Fitting a helical minibinder to an anti-sigma factor

How do you grip a protein surface that offers so few large side chains? The target here, an anti-sigma factor from Pseudomonadota, presents strands and loops where small residues and a modest hydrophobic patch sit among charged groups. A binder has to cover the nonpolar parts closely while leaving each charge either a partner or access to water.

The target sequence: MFVNADFTRRAVVATDQYEWVDSPQSGVERILLDRLGGEKARATSIVRYAPASCFPRHQHPGGEEILVLAGEFFADGQRYIRGSWIRLPAGEYPDIVAAENGATVYLNTGHLAGVVAGVAPW

The starting design, a 77-residue minibinder: SPLSEEEKEELRRLMRRFDRRFSELLGRGNMRPVYRFVVAAARIMSRLAAGDEEMQEEAKELLLRWFRRIREAERRQ

Here is the predicted structure of the unmutated complex.
Amino acid sequence: MFVNADFTRRAVVATDQYEWVDSPQSGVERILLDRLGGEKARATSIVRYAPASCFPRHQHPGGEEILVLAGEFFADGQRYIRGSWIRLPAGEYPDIVAAENGATVYLNTGHLAGVVAGVAPW
Amino acid sequence: SPLSEEEKEELRRLMRRFDRRFSELLGRGNMRPVYRFVVAAARIMSRLAAGDEEMQEEAKELLLRWFRRIREAERRQ
Repeated sequence: MFVNADFTRRAVVATDQYEWVDSPQSGVERILLDRLGGEKARATSIVRYAPASCFPRHQHPGGEEILVLAGEFFADGQRYIRGSWIRLPAGEYPDIVAAENGATVYLNTGHLAGVVAGVAPW
Repeated sequence: SPLSEEEKEELRRLMRRFDRRFSELLGRGNMRPVYRFVVAAARIMSRLAAGDEEMQEEAKELLLRWFRRIREAERRQ
């Protein structure tokens, strides 16, 4: 699936254009801002986690970057509130639990895969 | 799949034990162990309640009570 995949063009998704789509994972909704292929491809999204939802440890081979926009979640003995920025390199990610008001995050995935000096992975 | 009544009672007993441990940790004043415990306990309860809507809701309600108590403790700091 390709969404706003021409990085030579400006793309805008204003808040009144948001289209929340259910994730296969229960308790998760997302807005795709861009996507360059399948599930493990590079993507940018806004993700909303339901209150008190728990998401188990998983693998993400292309890394992940998270900015908390609203609500909060807990992971690795830490509480991450609005404004928290987290970069997770490729590998295993910890279990997380969204708090009583859920959590909404800006999520960039797969953007760390294959980036090396002098080579264009995309 | 739904749990048997015996399995539900076992899970409720575990949830009561988790609640006692949560209260002990919360009372110590260091929030890092509290946050770590909440995530670990939530993971276990989610696994054990899988396929049973009643037990999923009971586990969610316990977590919501824990979050309220965490908020209260943080306000005093």

The binder meets the site with helices 2 and 3. Target residues are always labelled as such, and all others belong to the binder. Each candidate is made from the best design so far and compared with it. All structures and outcomes here are computed, not measured.

Q: True or false: the candidate with R43->K, A59->V and E74->L is predicted to bind less tightly than the starting design.

A: False; it is predicted to bind more tightly. On helix 2, K43 keeps the salt bridge to target D95 but gives up contact with target P56. On helix 3, L74 loses the salt bridge to target R79 yet still rests against it, while position 59 has no lasting contact before or after. This candidate cannot apportion the credit, and all three edits carry forward.

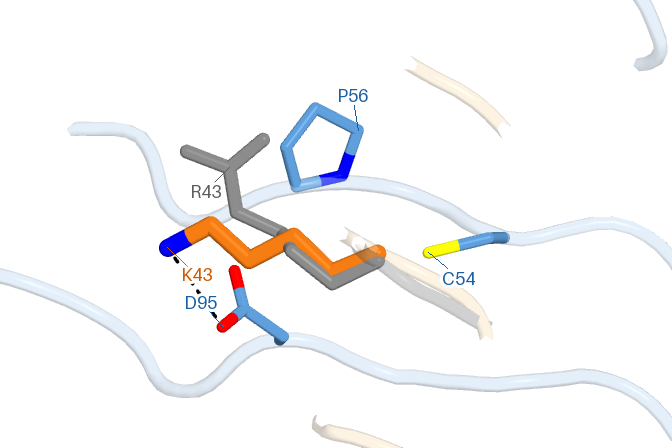
R43->K, with the old side chain gray, the new one orange, and target C54, P56 and D95 blue. Throughout, dashed lines are the polar contacts of just the one model drawn; only those that persist from model to model count as bonds in the text.

Q: Would Y35->F with K60->R disrupt binding?

A: Yes, modelled binding weakens, and neither edit is kept. On helix 2, F35 meets target F74, G77, Q78 and R79 just as tyrosine does. On helix 3, either residue at 60 only grazes target P51 and A52. The tyrosine hydroxyl may matter, but these contacts do not explain the loss.

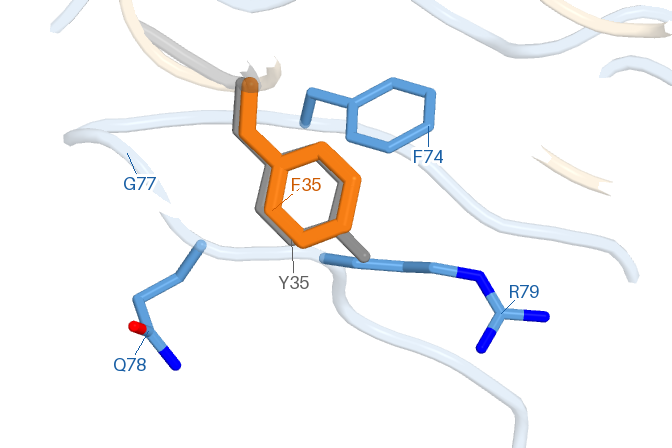
Y35->F beside target F74, G77, Q78 and R79.

Q: In the model, do R36->D and R47->K tighten or loosen the complex?

A: They loosen it and are dropped. On helix 2, position 36 trades packing against target G77 for a hydrogen bond to its backbone, while position 47 stays out of steady contact. L63 also gains contact with target A52. Evidently, added contacts need not add up to a better design.

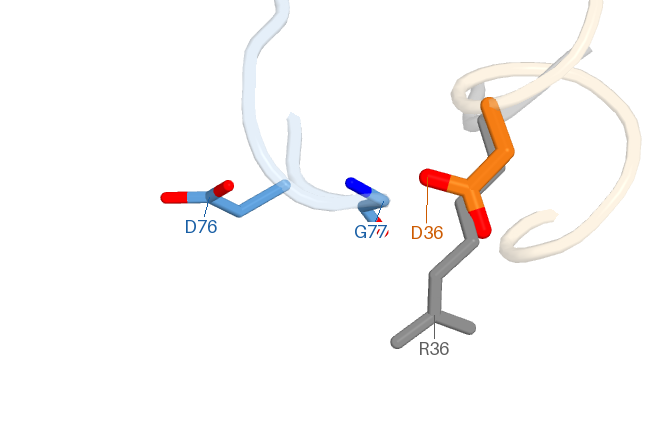
R36->D beside target D76 and G77.

Q: Might the reversal K43->R be expected to bind more poorly?

A: Yes, poorer binding is expected, so lysine stays. Both side chains pair with target D95, but arginine also comes close to the positive target R57. The shorter lysine probably gets the attraction with less repulsion.

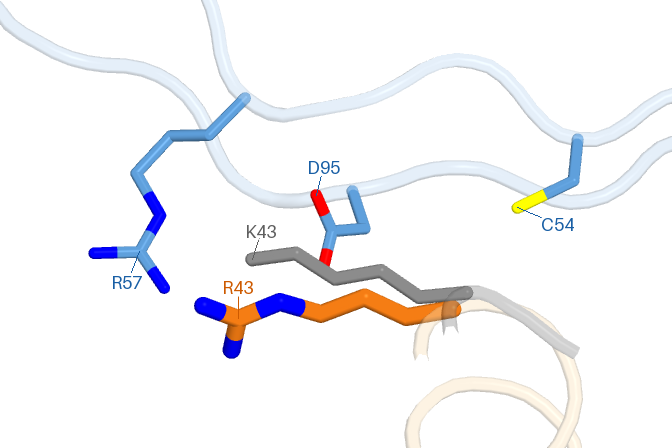
K43->R among target C54, R57 and D95.

Q: If we make R36->D alone, do we lose affinity?

A: Yes, predicted affinity falls, and R36 stays. Aspartate again hydrogen bonds to the backbone of target G77, L63 meets target A52, and R32 gains a hydrogen bond to the backbone of target D76. A plausible cost is placing a negative charge near that acidic loop residue.

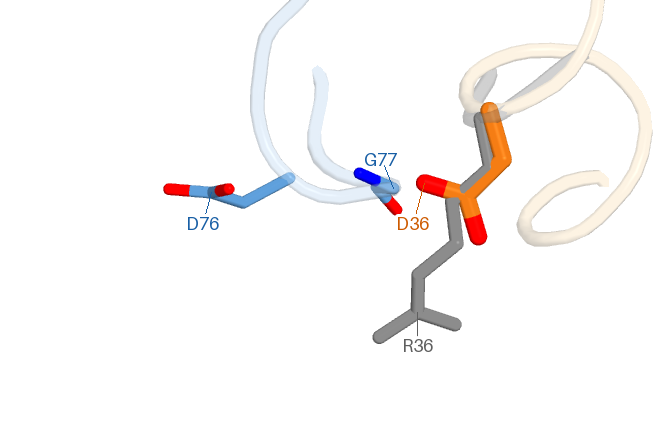
R36->D on its own, with target D76 and G77.

Q: Would S46->A, K60->H and L64->Q be a step backward?

A: Yes, predicted binding worsens sharply, and the edits are discarded. S46 and K60 have only glancing contacts, whereas L64 on helix 3 lies against target A52 and E100. Making that leucine polar could be costly, but the candidate has no reliable placement in which to check.

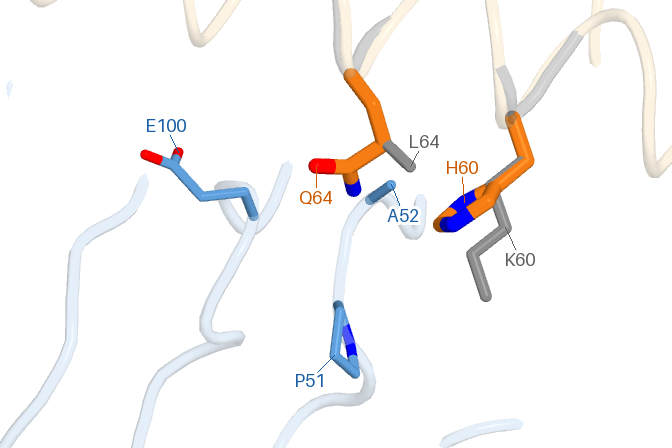
L64->Q and K60->H, overlaid on the earlier pose near target P51, A52 and E100.

Q: True or false: R28->G with S46->F makes modelled binding less tight.

A: False; the modelled binding is tighter, and both edits carry forward. Serine 46 on helix 2 just brushes target C54, while phenylalanine covers target S53 and C54. A broad ring suits such small strand residues and is the likelier cause. Position 28 on helix 1 has no steady contact either way, though glycine could affect the fold.

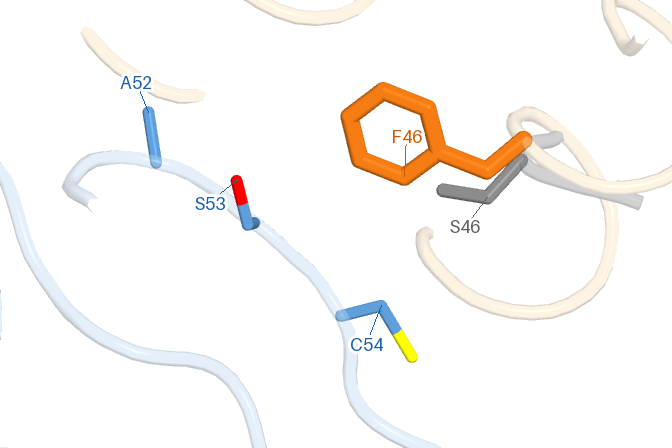
S46->F beside target A52, S53 and C54.

Q: Would F46->L with F67->Y disrupt binding?

A: Yes, severely in the prediction, so both phenylalanines stay. F67 on helix 3 nestles among target A52, F74, V97, A99 and E100. An added hydroxyl may be hard to bury there, and leucine at 46 may cover less strand. No dependable complex emerges to tell these ideas apart.

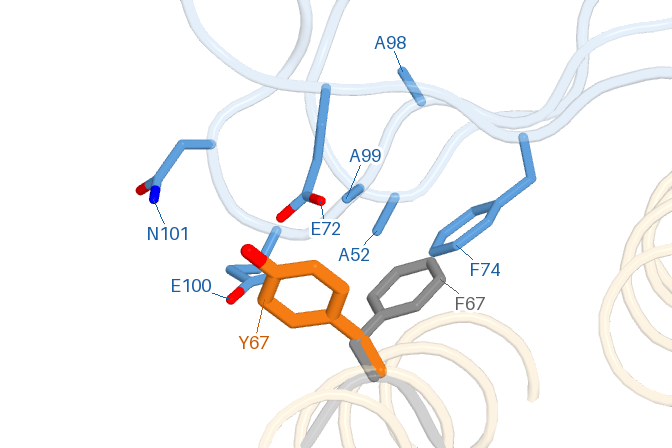
F67->Y, overlaid on the earlier pose among target A52, F74, A99 and E100.

Q: In the model, does K60->W tighten or loosen the complex?

A: It loosens it greatly, and K60 stays. Lysine only skims target A52 and S53, yet with tryptophan the binder finds no convincing position. Perhaps this edge has no room for a large, rigid ring.

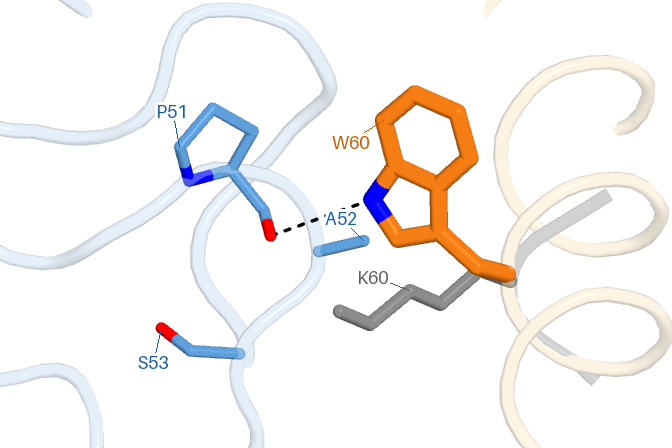
K60->W beside target P51, A52 and S53.

Q: Might the E53->P candidate be expected to bind more poorly?

A: No; it is expected to bind better, and becomes the best design so far. Neither residue holds a target contact, so the interface offers no explanation. Position 53 lies at the start of helix 3, where proline often fits well and may steady the backbone.

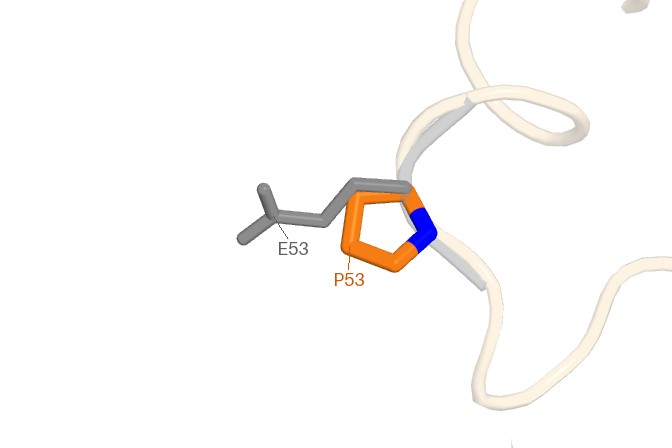
E53->P, with no target residue near enough to draw.

Q: If we make L63->V and F67->L, do we lose affinity?

A: Yes, predicted affinity falls steeply, and both edits are dropped. L63 lies against target A52, which F67 also touches along with target F74 and V97. Shrinking both helix 3 residues probably leaves gaps, although the new arrangement is too uncertain to show them.

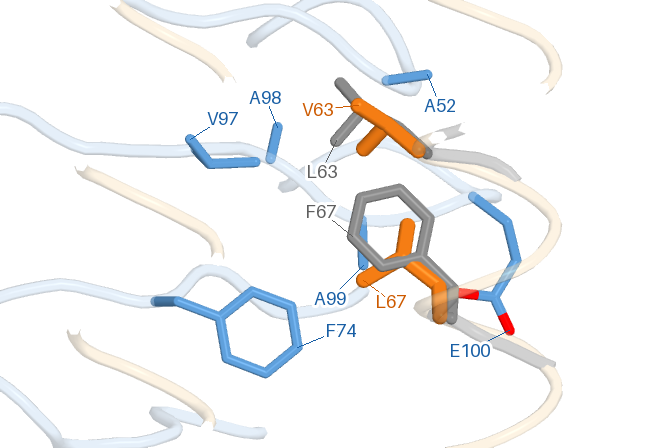
F67->L and L63->V, overlaid on the earlier pose near target A52, F74 and V97.

Q: Would F46->R be a step backward?

A: Yes, a large one for predicted binding, so F46 stays. Arginine still contacts target S53 and C54 and adds a hydrogen bond to the backbone of target A52. Elsewhere, F67 picks up target A98 and K60 loses target A52. The new bond apparently cannot replace a nonpolar ring over the strand.

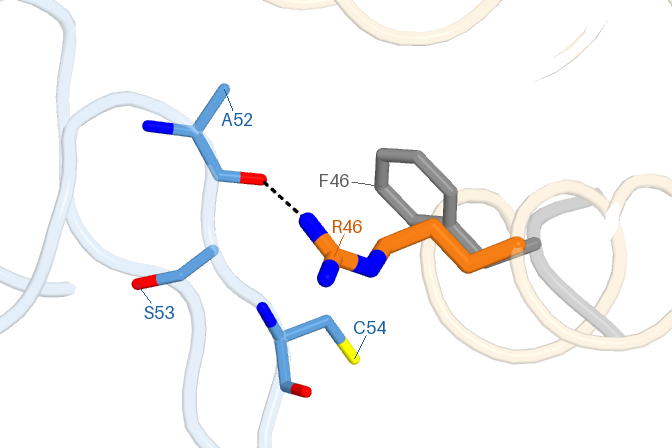
F46->R beside target A52, S53 and C54.

Q: True or false: the Y35->E, I70->Y candidate is predicted to bind less tightly than the best design so far.

A: True, the prediction is far weaker, with no trustworthy pose, and the edits are set aside. Y35 spans target F74 and G77 through R79, while I70 on helix 3 lightly touches target F74. Losing the ring at 35 or crowding position 70 could each be responsible.

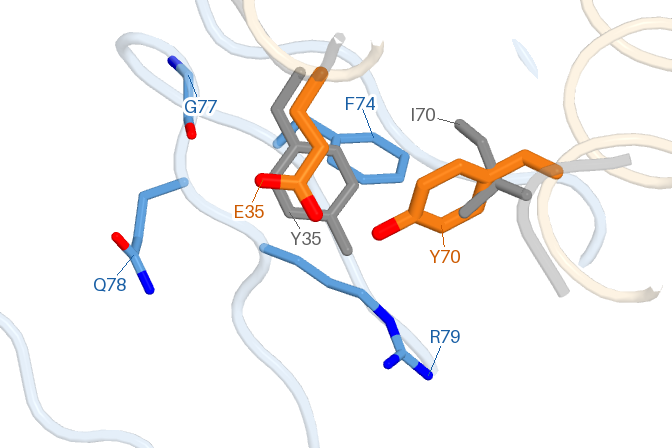
Y35->E and I70->Y near target F74, G77, Q78 and R79.

Q: Would Y35->Q, V38->L and L64->F disrupt binding?

A: Yes, modelled binding is badly disrupted, and none is kept. The ring at 35 goes again, while bulk is added at 38, on helix 2 near target V97, and at 64, against target A52 and E100. With no settled complex, the cause remains open.

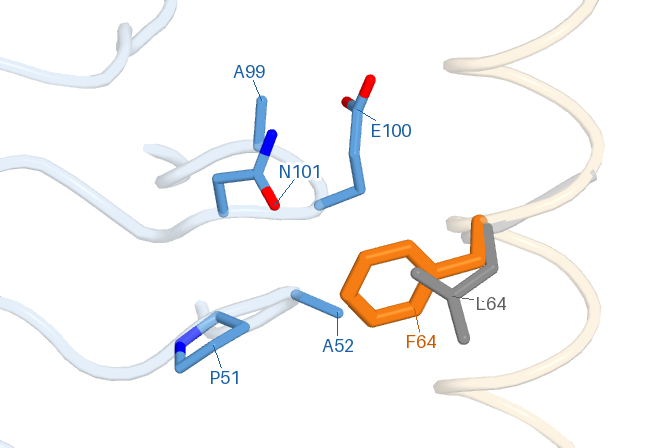
L64->F, overlaid on the earlier pose near target P51, A52 and E100.

Q: In the model, do R32->H, Y35->K and R71->M tighten or loosen the complex?

A: They loosen it drastically and are rejected. Besides removing the tyrosine, they replace R32, which leans on target G77 from helix 2, and R71, which forms salt bridges to target E72 and E100 from helix 3. Methionine cannot make those charge pairs, but the new contacts are too uncertain to assign blame.

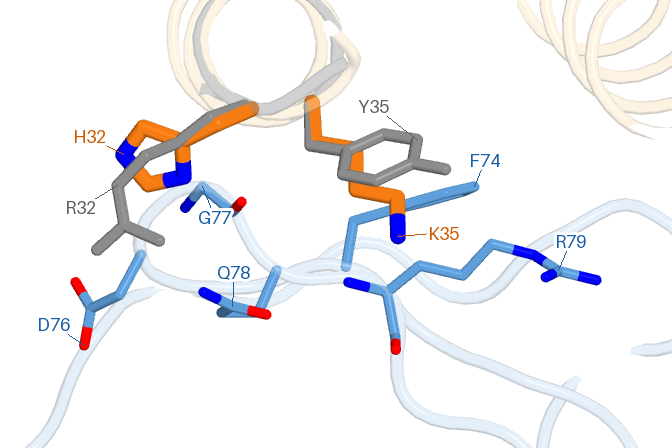
Y35->K and R32->H, overlaid on the earlier pose near target F74, D76, G77 and R79.

Q: Might A42->E, K60->R and L74->Y be expected to give poorer binding?

A: Yes, much poorer binding is expected, so the best design so far stands. A42 on helix 2 sits just within reach of target C54 and V97, an awkward place for a larger, charged residue. K60 and L74 contact target A52 and R79 respectively, and without a credible pose their edits remain suspects too.

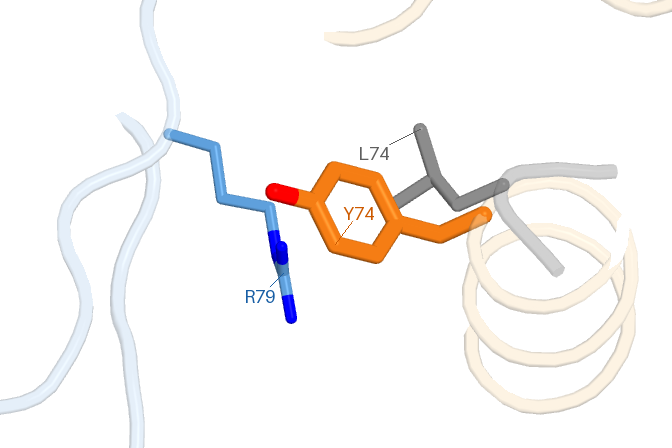
L74->Y beside target R79.

Q: If we make F46->Q, do we lose affinity?

A: Yes, predicted affinity drops a long way, and F46 stays. Glutamine touches target C54 and hydrogen bonds to its backbone, but no longer covers target S53. A42 gains target C54, F67 gains target A98, and K60 loses target A52. As with arginine, polar bonding seems a poor substitute for the ring.

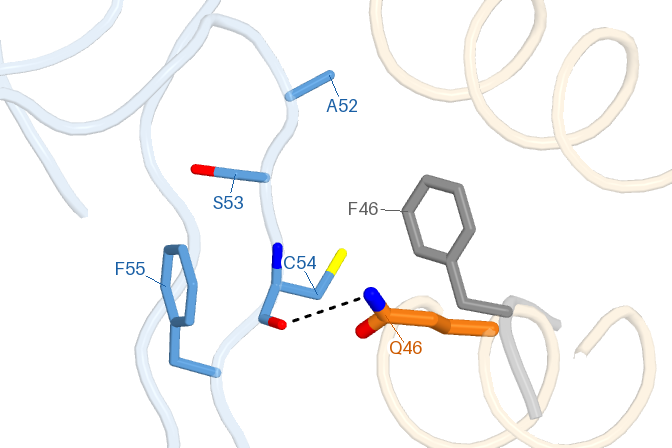
F46->Q beside target A52, S53, C54 and F55.

The best design overall carries R28->G, R43->K, S46->F, E53->P, A59->V and E74->L, and is predicted to bind far better than the start.

Its sequence: SPLSEEEKEELRRLMRRFDRRFSELLGGGNMRPVYRFVVAAAKIMFRLAAGDPEMQEEVKELLLRWFRRIREALRRQ

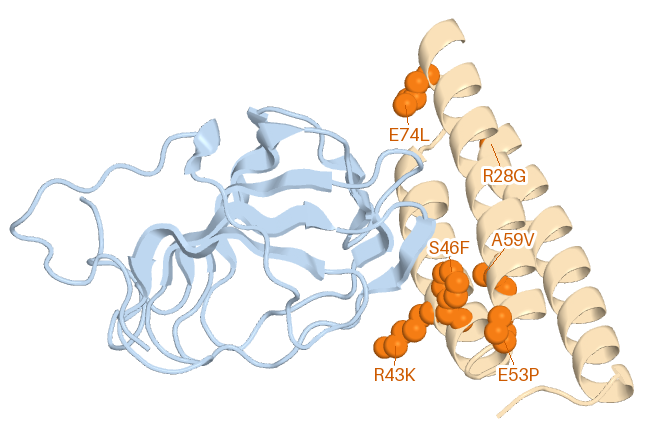
The final complex, with the target pale blue, the binder pale orange, and side chains that differ from the start as orange spheres.

For this target, the predictions favor a broad nonpolar face built around aromatic rings: F46 over target S53 and C54, Y35 across target F74 and G77 through R79, and F67 among target A52, F74 and V97. V39, L63, L64 and L74 fill in around them. The case for F46 is the most direct, since Y35 and F67 are only ever edited alongside other positions.

Around that face, the predictions favor positive side chains: lysine at 43 for target D95, and arginine rather than aspartate at 36, with R71 retained opposite target E72 and E100. Away from the interface, they favor proline at the start of helix 3. They argue against tryptophan at 60, arginine at 43 where it nears target R57, and trading the ring at 46 for a polar side chain, even one that gains a hydrogen bond.